# Editing a nanobody against an ester cyclase

The target is an ester cyclase from Rubrobacteraceae.

Target sequence: MAEDNKAVVRRWIEAYNDRDMRAEAEARAPGYLAHVPAAPGPLDSEAWSRFVATFGEAFPDLRLTVEEILSEGDMVAARVAFRGTHRGEFQGVPPTGEEVAFSCIEVNRVVGGKVEEHWVGLTGMQSTS

Starting nanobody, numbered sequentially along the chain: QVQLVESGGGLVQAGGSLRLSCVVSGSISFAYFMGWYRQAPGKQRELVAAITQKGSTNYVDSVKGRFTISKDNAKKTVYLQMNSLKPEDTADYFCNLKLFFAPGGGVWGQGTQVTVSS

Co-folded model of the target and the binder:
């Protein structure tokens, strides 16, 4: 069970890295919710897709690397590194041409082979959700 | 959560200098853009100076050659050195960090008042 749920999250991240957005969306449960920092409330699956699309427009080469991954029951926790180049407008900031790199902690509830709920926390920061 | 505390504002004569500091309670390594904004009475908030994660800087034309933005990652601090101050620089000055996973425009401080007398 623990190995299976970690594999679900790894495949979800790999789908994004491959820009296989059909597979990325299919990894999410119908009632999927994402809790991201500084959002007014959780993002449903459609809102998550729109948010993720902004990364692809701004950072076309963005890649995610799972650095640590743990699971217990339905919960999977991962430390994920992000690396890309700022080549498009993002949050009102014109492209800088510079490499960006950061890490976050992600926690996912996985039920029936699908990601049902997702929490994001920035490394070195406290999450508000 | 990330908190920003600005300091260094005050009353200064025209031609004088001030150095603003923005101390960050978290890491600034995940901020892809750090900026100083200002808001004069009756005006909208405007970007004054920005520095990227890699250290590249940009300035609004009205402050070029007079203001310098810098950062110290070890001290978790963003600075704005303001020289040759003019009365039109009078404003509340705000620090802003733009974060990769903060779609609402990042994190703001409470501001510090700068008043430049003629």
């Amino acid at each position: 069970m623990a190995e299976d749920n970690k594999a679900v999250v790894r495949r979800w991240i790999e789908a994004y890295n491959d820009r296989d957005m059909r597979a990325e969306a299919e990894a999410r449960a119908p009632g999927y919710l994402a809790h991201v920092p500084a959002a007014p409330g959780p993002l449903d699956s459609e809102a998550w897709s729109r948010f993720v699309a902004t990364f692809g427009e701004a950072f076309p080469d963005l890649r995610l690397t799972v650095e640590e991954i743990l699971s217990e029951g339905d919960m999977v926790a991962a430390r994920v590194a992000f690396r890309g180049t700022h080549r498009g407008e993002f949050q009102g900031v014109p492209p800088t041409g510079e490499e960006v790199a950061f890490s976050c902690i992600e926690v996912n509830r996985v039920v029936g082979g699908k990601v049902e709920e997702h929490w994001v926390g920035l490394t070195g920061m406290q999450s508000t959700s | 959560q990330v908190q920003l505390v600005e300091s260094g504002g005050g009353l200064v004569q025209a031609g004088g200098s001030l150095r603003l500091s923005c101390v960050v309670s978290g890491s600034i390594s995940f901020a892809y853009f750090m900026g100083w904004y200002r808001q004069a009475p009756g005006k909208q908030r405007e970007l004054v100076a920005a520095i990227t994660q890699k250290g590249s800087t940009n300035y609004v034309d009205s402050v070029k050659g007079r203001f310098t933005i810098s950062k110290d990652n070890a001290k978790k601090t963003v600075y704005l050195q303001m020289n040759s101050l003019k009365p039109e620089d009078t404003a509340d000055y705000f620090c802003n960090l733009k974060l990769f996973f903060a779609p609402g425009g990042g994190v703001w401080g409470q501001g510090t008042q700068v008043t430049v007398s003629s």

All structures and binding outcomes here are computed predictions, not measurements.

## 1. Positions 32 and 56

Problem: The binder's Y32, in CDR1, touches target H86 and F90 and hydrogen-bonds to the F90 backbone. Its S56, in CDR2, bonds to target E98. What follows from Y to I at position 32 with S to N at position 56?

Solution: The variant ranks about the same, so the starting nanobody remains the working design. I32 touches target F90 and M125, and N56 keeps the E98 bond. New nonpolar contact may offset the lost backbone bond.

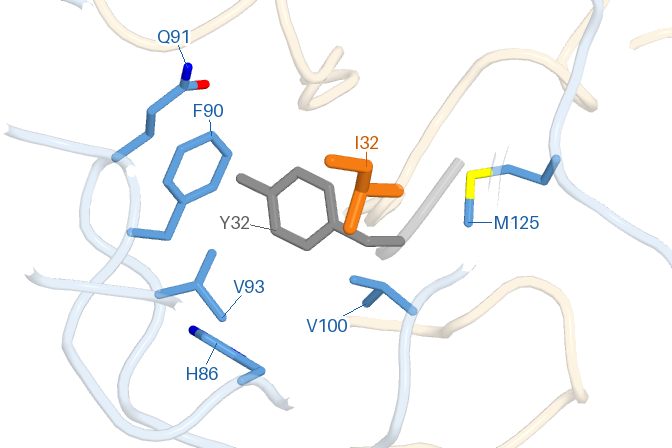
Y to I at position 32, old side chain gray and new orange, with target H86, F90 and M125 in blue. Here and below, any dashes link polar atoms that lie close in one sampled model; the text counts only contacts that most of the models share.

## 2. Position 101

Problem: F101, in CDR3, sits among target P37, F51, F55, F82, F102, V120 and L122. How does this hydrophobic pocket receive F to L at position 101?

Solution: It ranks better, and L101 enters the working design. Leucine keeps target F55, F82, F102 and L122 and reaches C104, although hydrogen bonds elsewhere disappear. A smaller, more flexible hydrophobe probably fits more easily among the rings.

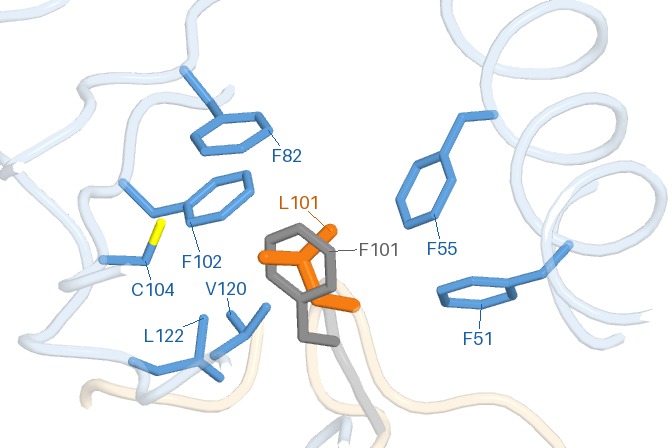
F to L at position 101, with target F55, F82, F102 and C104.

## 3. Position 29

Problem: S29, in CDR1, only grazes target G124 and M125. Does S to N at position 29 matter?

Solution: The ranking holds level, and serine stays. Asparagine skims the same residues, suggesting that neither small polar side chain contributes much.

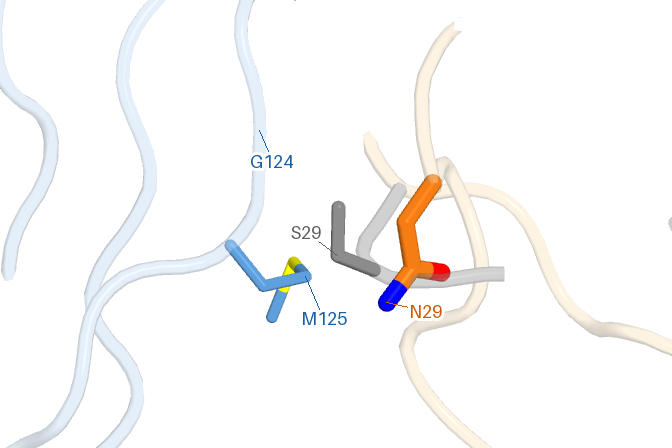
S to N at position 29, beside target G124 and M125.

## 4. Position 99

Problem: L99, in CDR3, lightly brushes target A38, Q91 and L122. What does L to F at position 99 do?

Solution: With the rank essentially unchanged, leucine remains. The ring makes only glancing contact with target Q91 and L122, so its extra surface probably goes unused.

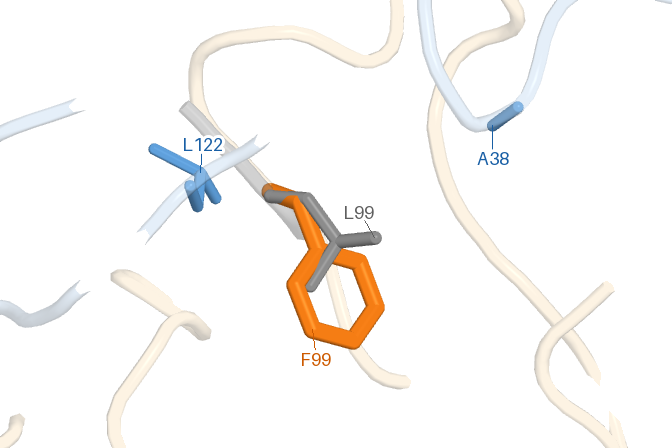
L to F at position 99, near target A38 and L122.

## 5. Position 105

Problem: G105, in CDR3, scarcely reaches target Q91. What comes of adding a side chain through G to Q at position 105?

Solution: This variant ranks about level and is set aside. Glutamine rests against target Q91, and the binder's L99 regains a backbone hydrogen bond to that residue. Added contacts need not improve predicted binding.

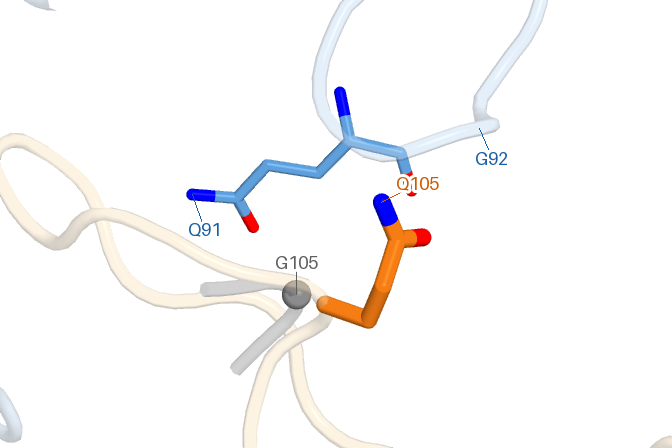
G to Q at position 105, with target Q91 and G92.

## 6. Position 32

Problem: The binder's Y32 lies against target F90 and bonds to its backbone. How does Y to W at position 32 fare?

Solution: Tryptophan ranks better and is carried forward. It spans target H86, F90, V93 and M125 and hydrogen-bonds to Q91, as does the binder's L99 backbone again. The broader ring plausibly covers this largely nonpolar patch while still offering a hydrogen-bond donor.

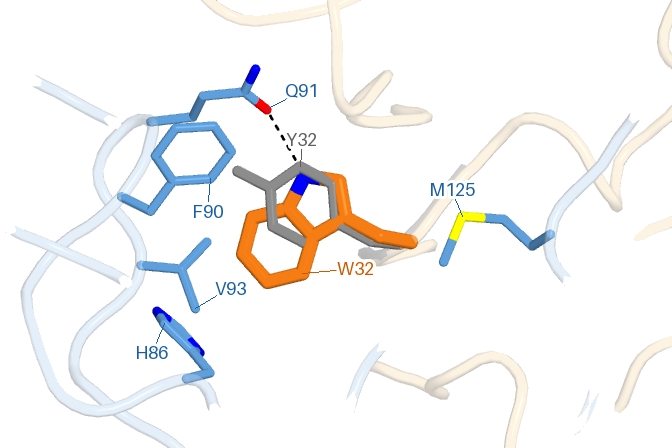
Y to W at position 32, among target H86, F90, Q91, V93 and M125.

## 7. Positions 32 and 53

Problem: The binder's W32 covers that patch, while Q53, in CDR2, touches target M125. What about W to L at position 32 with Q to R at position 53?

Solution: The pair ranks worse and is dropped. L32 meets target F90, V100 and F102 but makes no Q91 bond, while R53 bonds to target S127. Losing the broad ring is a likely cost, though the edits are not separated.

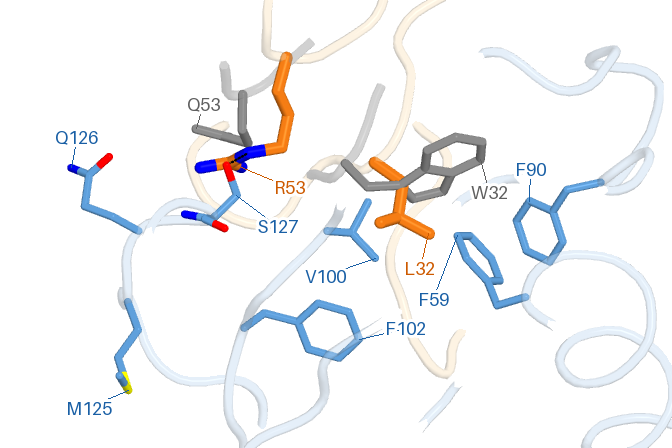
W to L at position 32 and Q to R at position 53, with target F90, V100, F102 and S127.

## 8. Position 32

Problem: W32 contacts target H86, F90, V93 and M125 and bonds to Q91. Arginine is also large and donates hydrogen bonds. Where does W to R at position 32 land?

Solution: It ranks far worse, so W32 stays. No reliable binding arrangement is predicted, leaving no contacts to interpret. A charge may be poorly tolerated against this nonpolar surface.

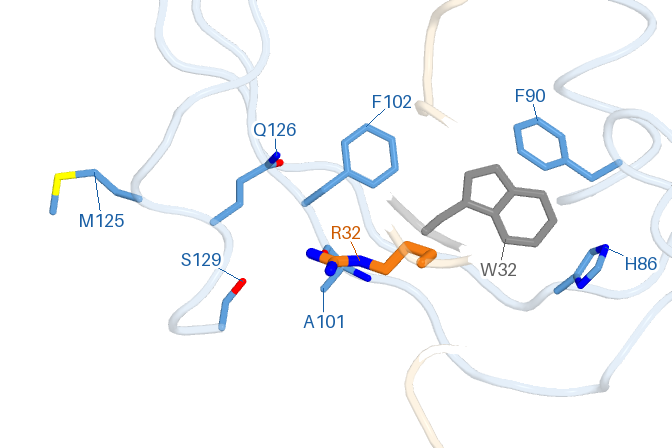
W to R at position 32, with target H86, F90 and M125.

## 9. Positions 32 and 101

Problem: The binder's W32 occupies the patch around target F90, and its L101 touches target P37, F55, F102, V120 and L122. What happens with W to I at position 32 and L to F at position 101?

Solution: Together they rank worse, and neither is kept. I32 retains only target F90 and M125, while F101 spreads to residues including target V36 and W48. Each edit removes a residue favored earlier, so both may contribute.

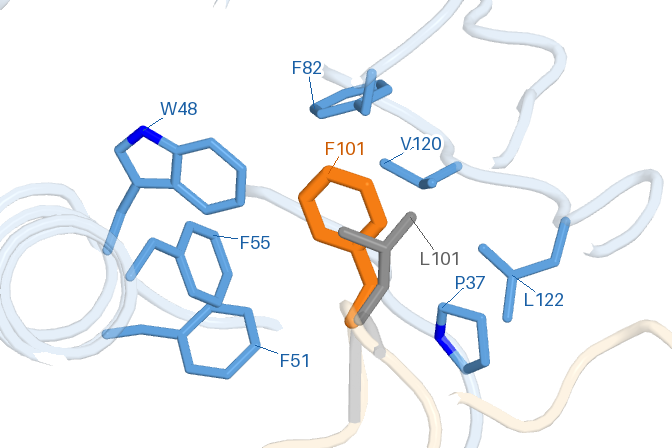
L to F at position 101, with target P37, W48, F51 and F55.

## 10. Position 103

Problem: P103, in CDR3, rests against target V36, A39 and F51. What is the effect of P to L at position 103?

Solution: The ranking hardly moves, and proline remains. Leucine keeps target A39 and F51 and forms a backbone hydrogen bond with P37. That bond may compensate for losing proline's rigidity.

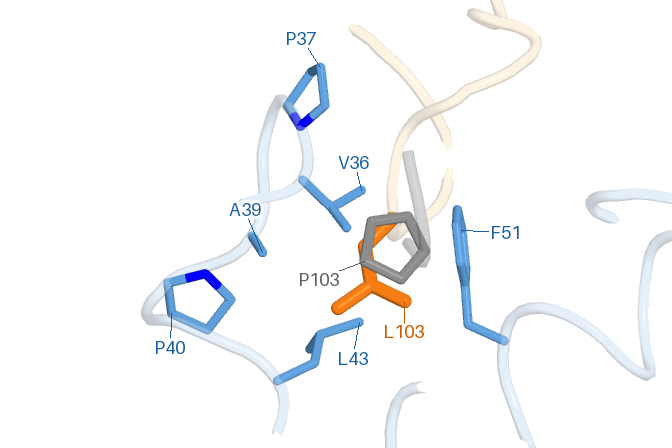
P to L at position 103, with target V36, P37, A39 and F51.

## 11. Positions 53 and 102

Problem: The binder's Q53 touches target M125, and the backbone of its A102, in CDR3, bonds to target Q91. How do Q to F at position 53 and A to G at position 102 compare?

Solution: The variant ranks better, and both edits join the working design. F53 contacts target M125 and Q126. G102 only brushes target A38 and Q91, but the neighboring binder residue L101 gains a backbone bond with A38. An aromatic ring suits methionine, and glycine may let the loop settle, but neither edit can be credited alone.

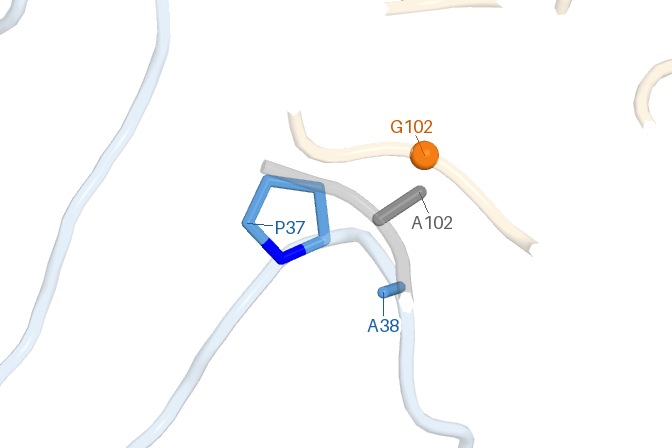
A to G at position 102, beside target P37 and A38.

## 12. Position 98

Problem: K98, in CDR3, lies along target Q91 and V93. What does K to Y at position 98 bring?

Solution: Tyrosine ranks far worse, so lysine stays. Y98 touches target F90 and bonds to Q91, but the binder shifts. Its W32 loses target V93 and the Q91 bond, and its S29 loses a backbone bond with target M125. The bulky ring seems to win local contacts at the expense of the overall fit.

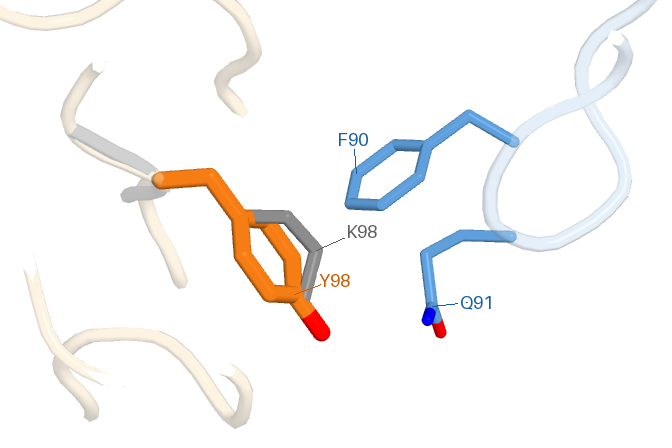
K to Y at position 98, with the old binder overlaid on the new pose, near target F90 and Q91.

## 13. Positions 30 and 101

Problem: F30, in CDR1, touches target T123 and G124. The binder's L101 contacts target P37, F51, F55, V120 and L122. What results from F to W at position 30 with L to T at position 101?

Solution: This combination ranks worse and is discarded. W30 moves to target L122, while T101 keeps only target P37. Small, polar threonine probably underfills the pocket, although W30 may share the blame.

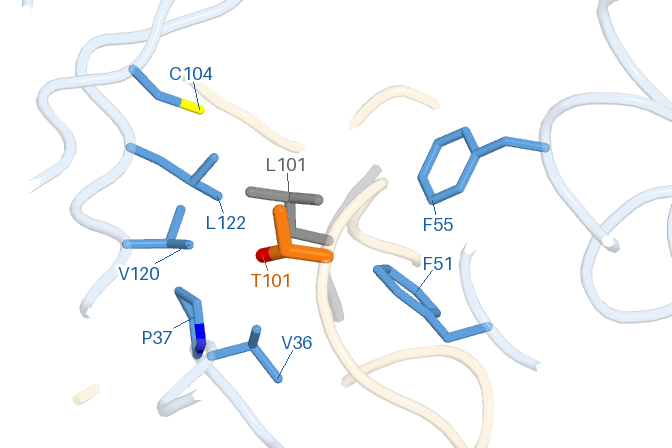
L to T at position 101, with target P37, F51, F55 and V120.

## 14. Positions 32 and 101

Problem: The binder's W32 touches target H86, F90, Q91, V93 and M125, and its L101 occupies the pocket. With F53 and G102 now present, how do W to R at position 32 and L to F at position 101 fare?

Solution: They rank far worse, leaving the working design intact. The prediction cannot place the binder with confidence. Arginine alone did the same in variant 8, making it the likelier cause.

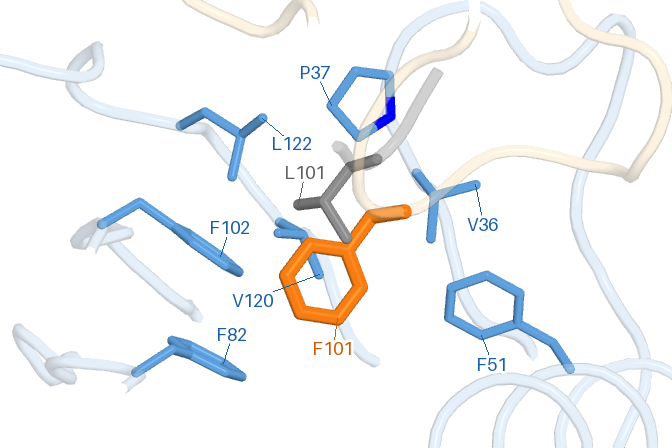
L to F at position 101, with target F51, F82, F102 and V120.

## 15. Position 32

Problem: The binder's W32 reaches from target H86 to M125 and bonds to Q91. What happens on restoring the starting residue, W to Y at position 32?

Solution: The reversal ranks far worse, and tryptophan is retained. Tyrosine bonds to target Q91 and the F90 backbone but gives up H86, V93 and M125. Broad coverage appears to matter more here than hydrogen bonding.

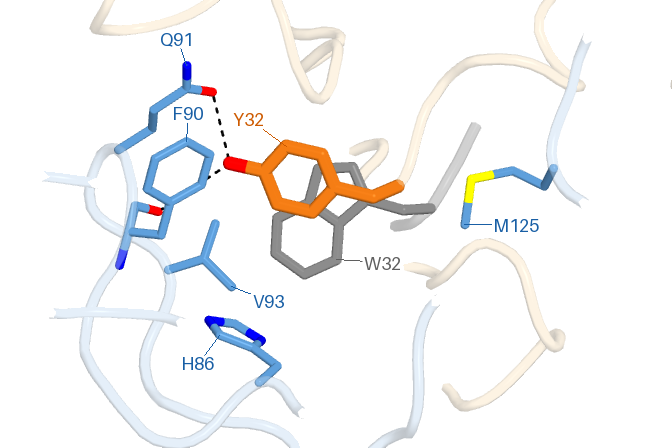
W to Y at position 32, among target H86, F90, Q91, V93 and M125.

## 16. Positions 33 and 99

Problem: F33, in CDR1, touches target V93, and the binder's L99 backbone bonds to target Q91. What follows from F to Y at position 33 with L to Y at position 99?

Solution: The pair ranks better, and both are kept. Y33 still touches V93, and Y99 makes the same backbone bond. The contacts do not explain the gain or show which edit supplies it.

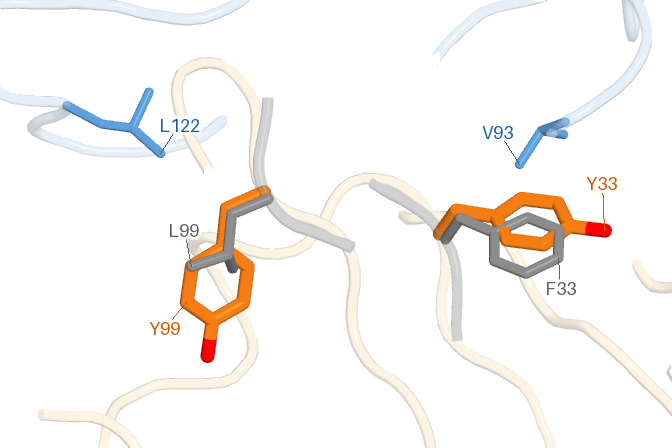
F to Y at position 33 and L to Y at position 99, with target V93 and L122.

## What this target wants

Variant 16 is the best design overall. Carrying W32, Y33, F53, Y99, L101 and G102, it ranks far better than the start, with a confidently predicted interface.

Final sequence: QVQLVESGGGLVQAGGSLRLSCVVSGSISFAWYMGWYRQAPGKQRELVAAITFKGSTNYVDSVKGRFTISKDNAKKTVYLQMNSLKPEDTADYFCNLKYFLGPGGGVWGQGTQVTVSS

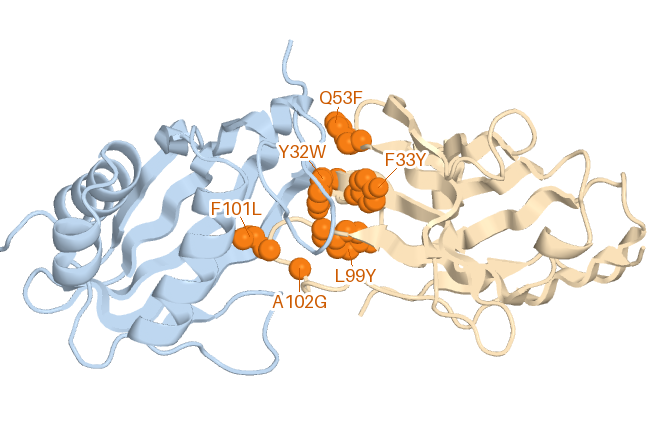
The final complex, target pale blue and binder pale orange, with side chains that differ from the start as orange spheres.

The predictions most clearly favor tryptophan at binder position 32, covering target H86, F90, V93 and M125, and a medium-sized hydrophobe, leucine, at 101 in the aromatic pocket. The binder's unedited F100 adds broad hydrophobic contact, while its small polar T52 and S56 bond to target E98. Its K98 and CDR3 backbone engage target Q91. F53 with G102, and Y33 with Y99, are supported only as pairs.

The predictions are largely indifferent to the edits tried at binder positions 29, 103 and 105. They argue against arginine or a smaller side chain at 32, tyrosine at 98 and, less certainly, a small polar residue at 101.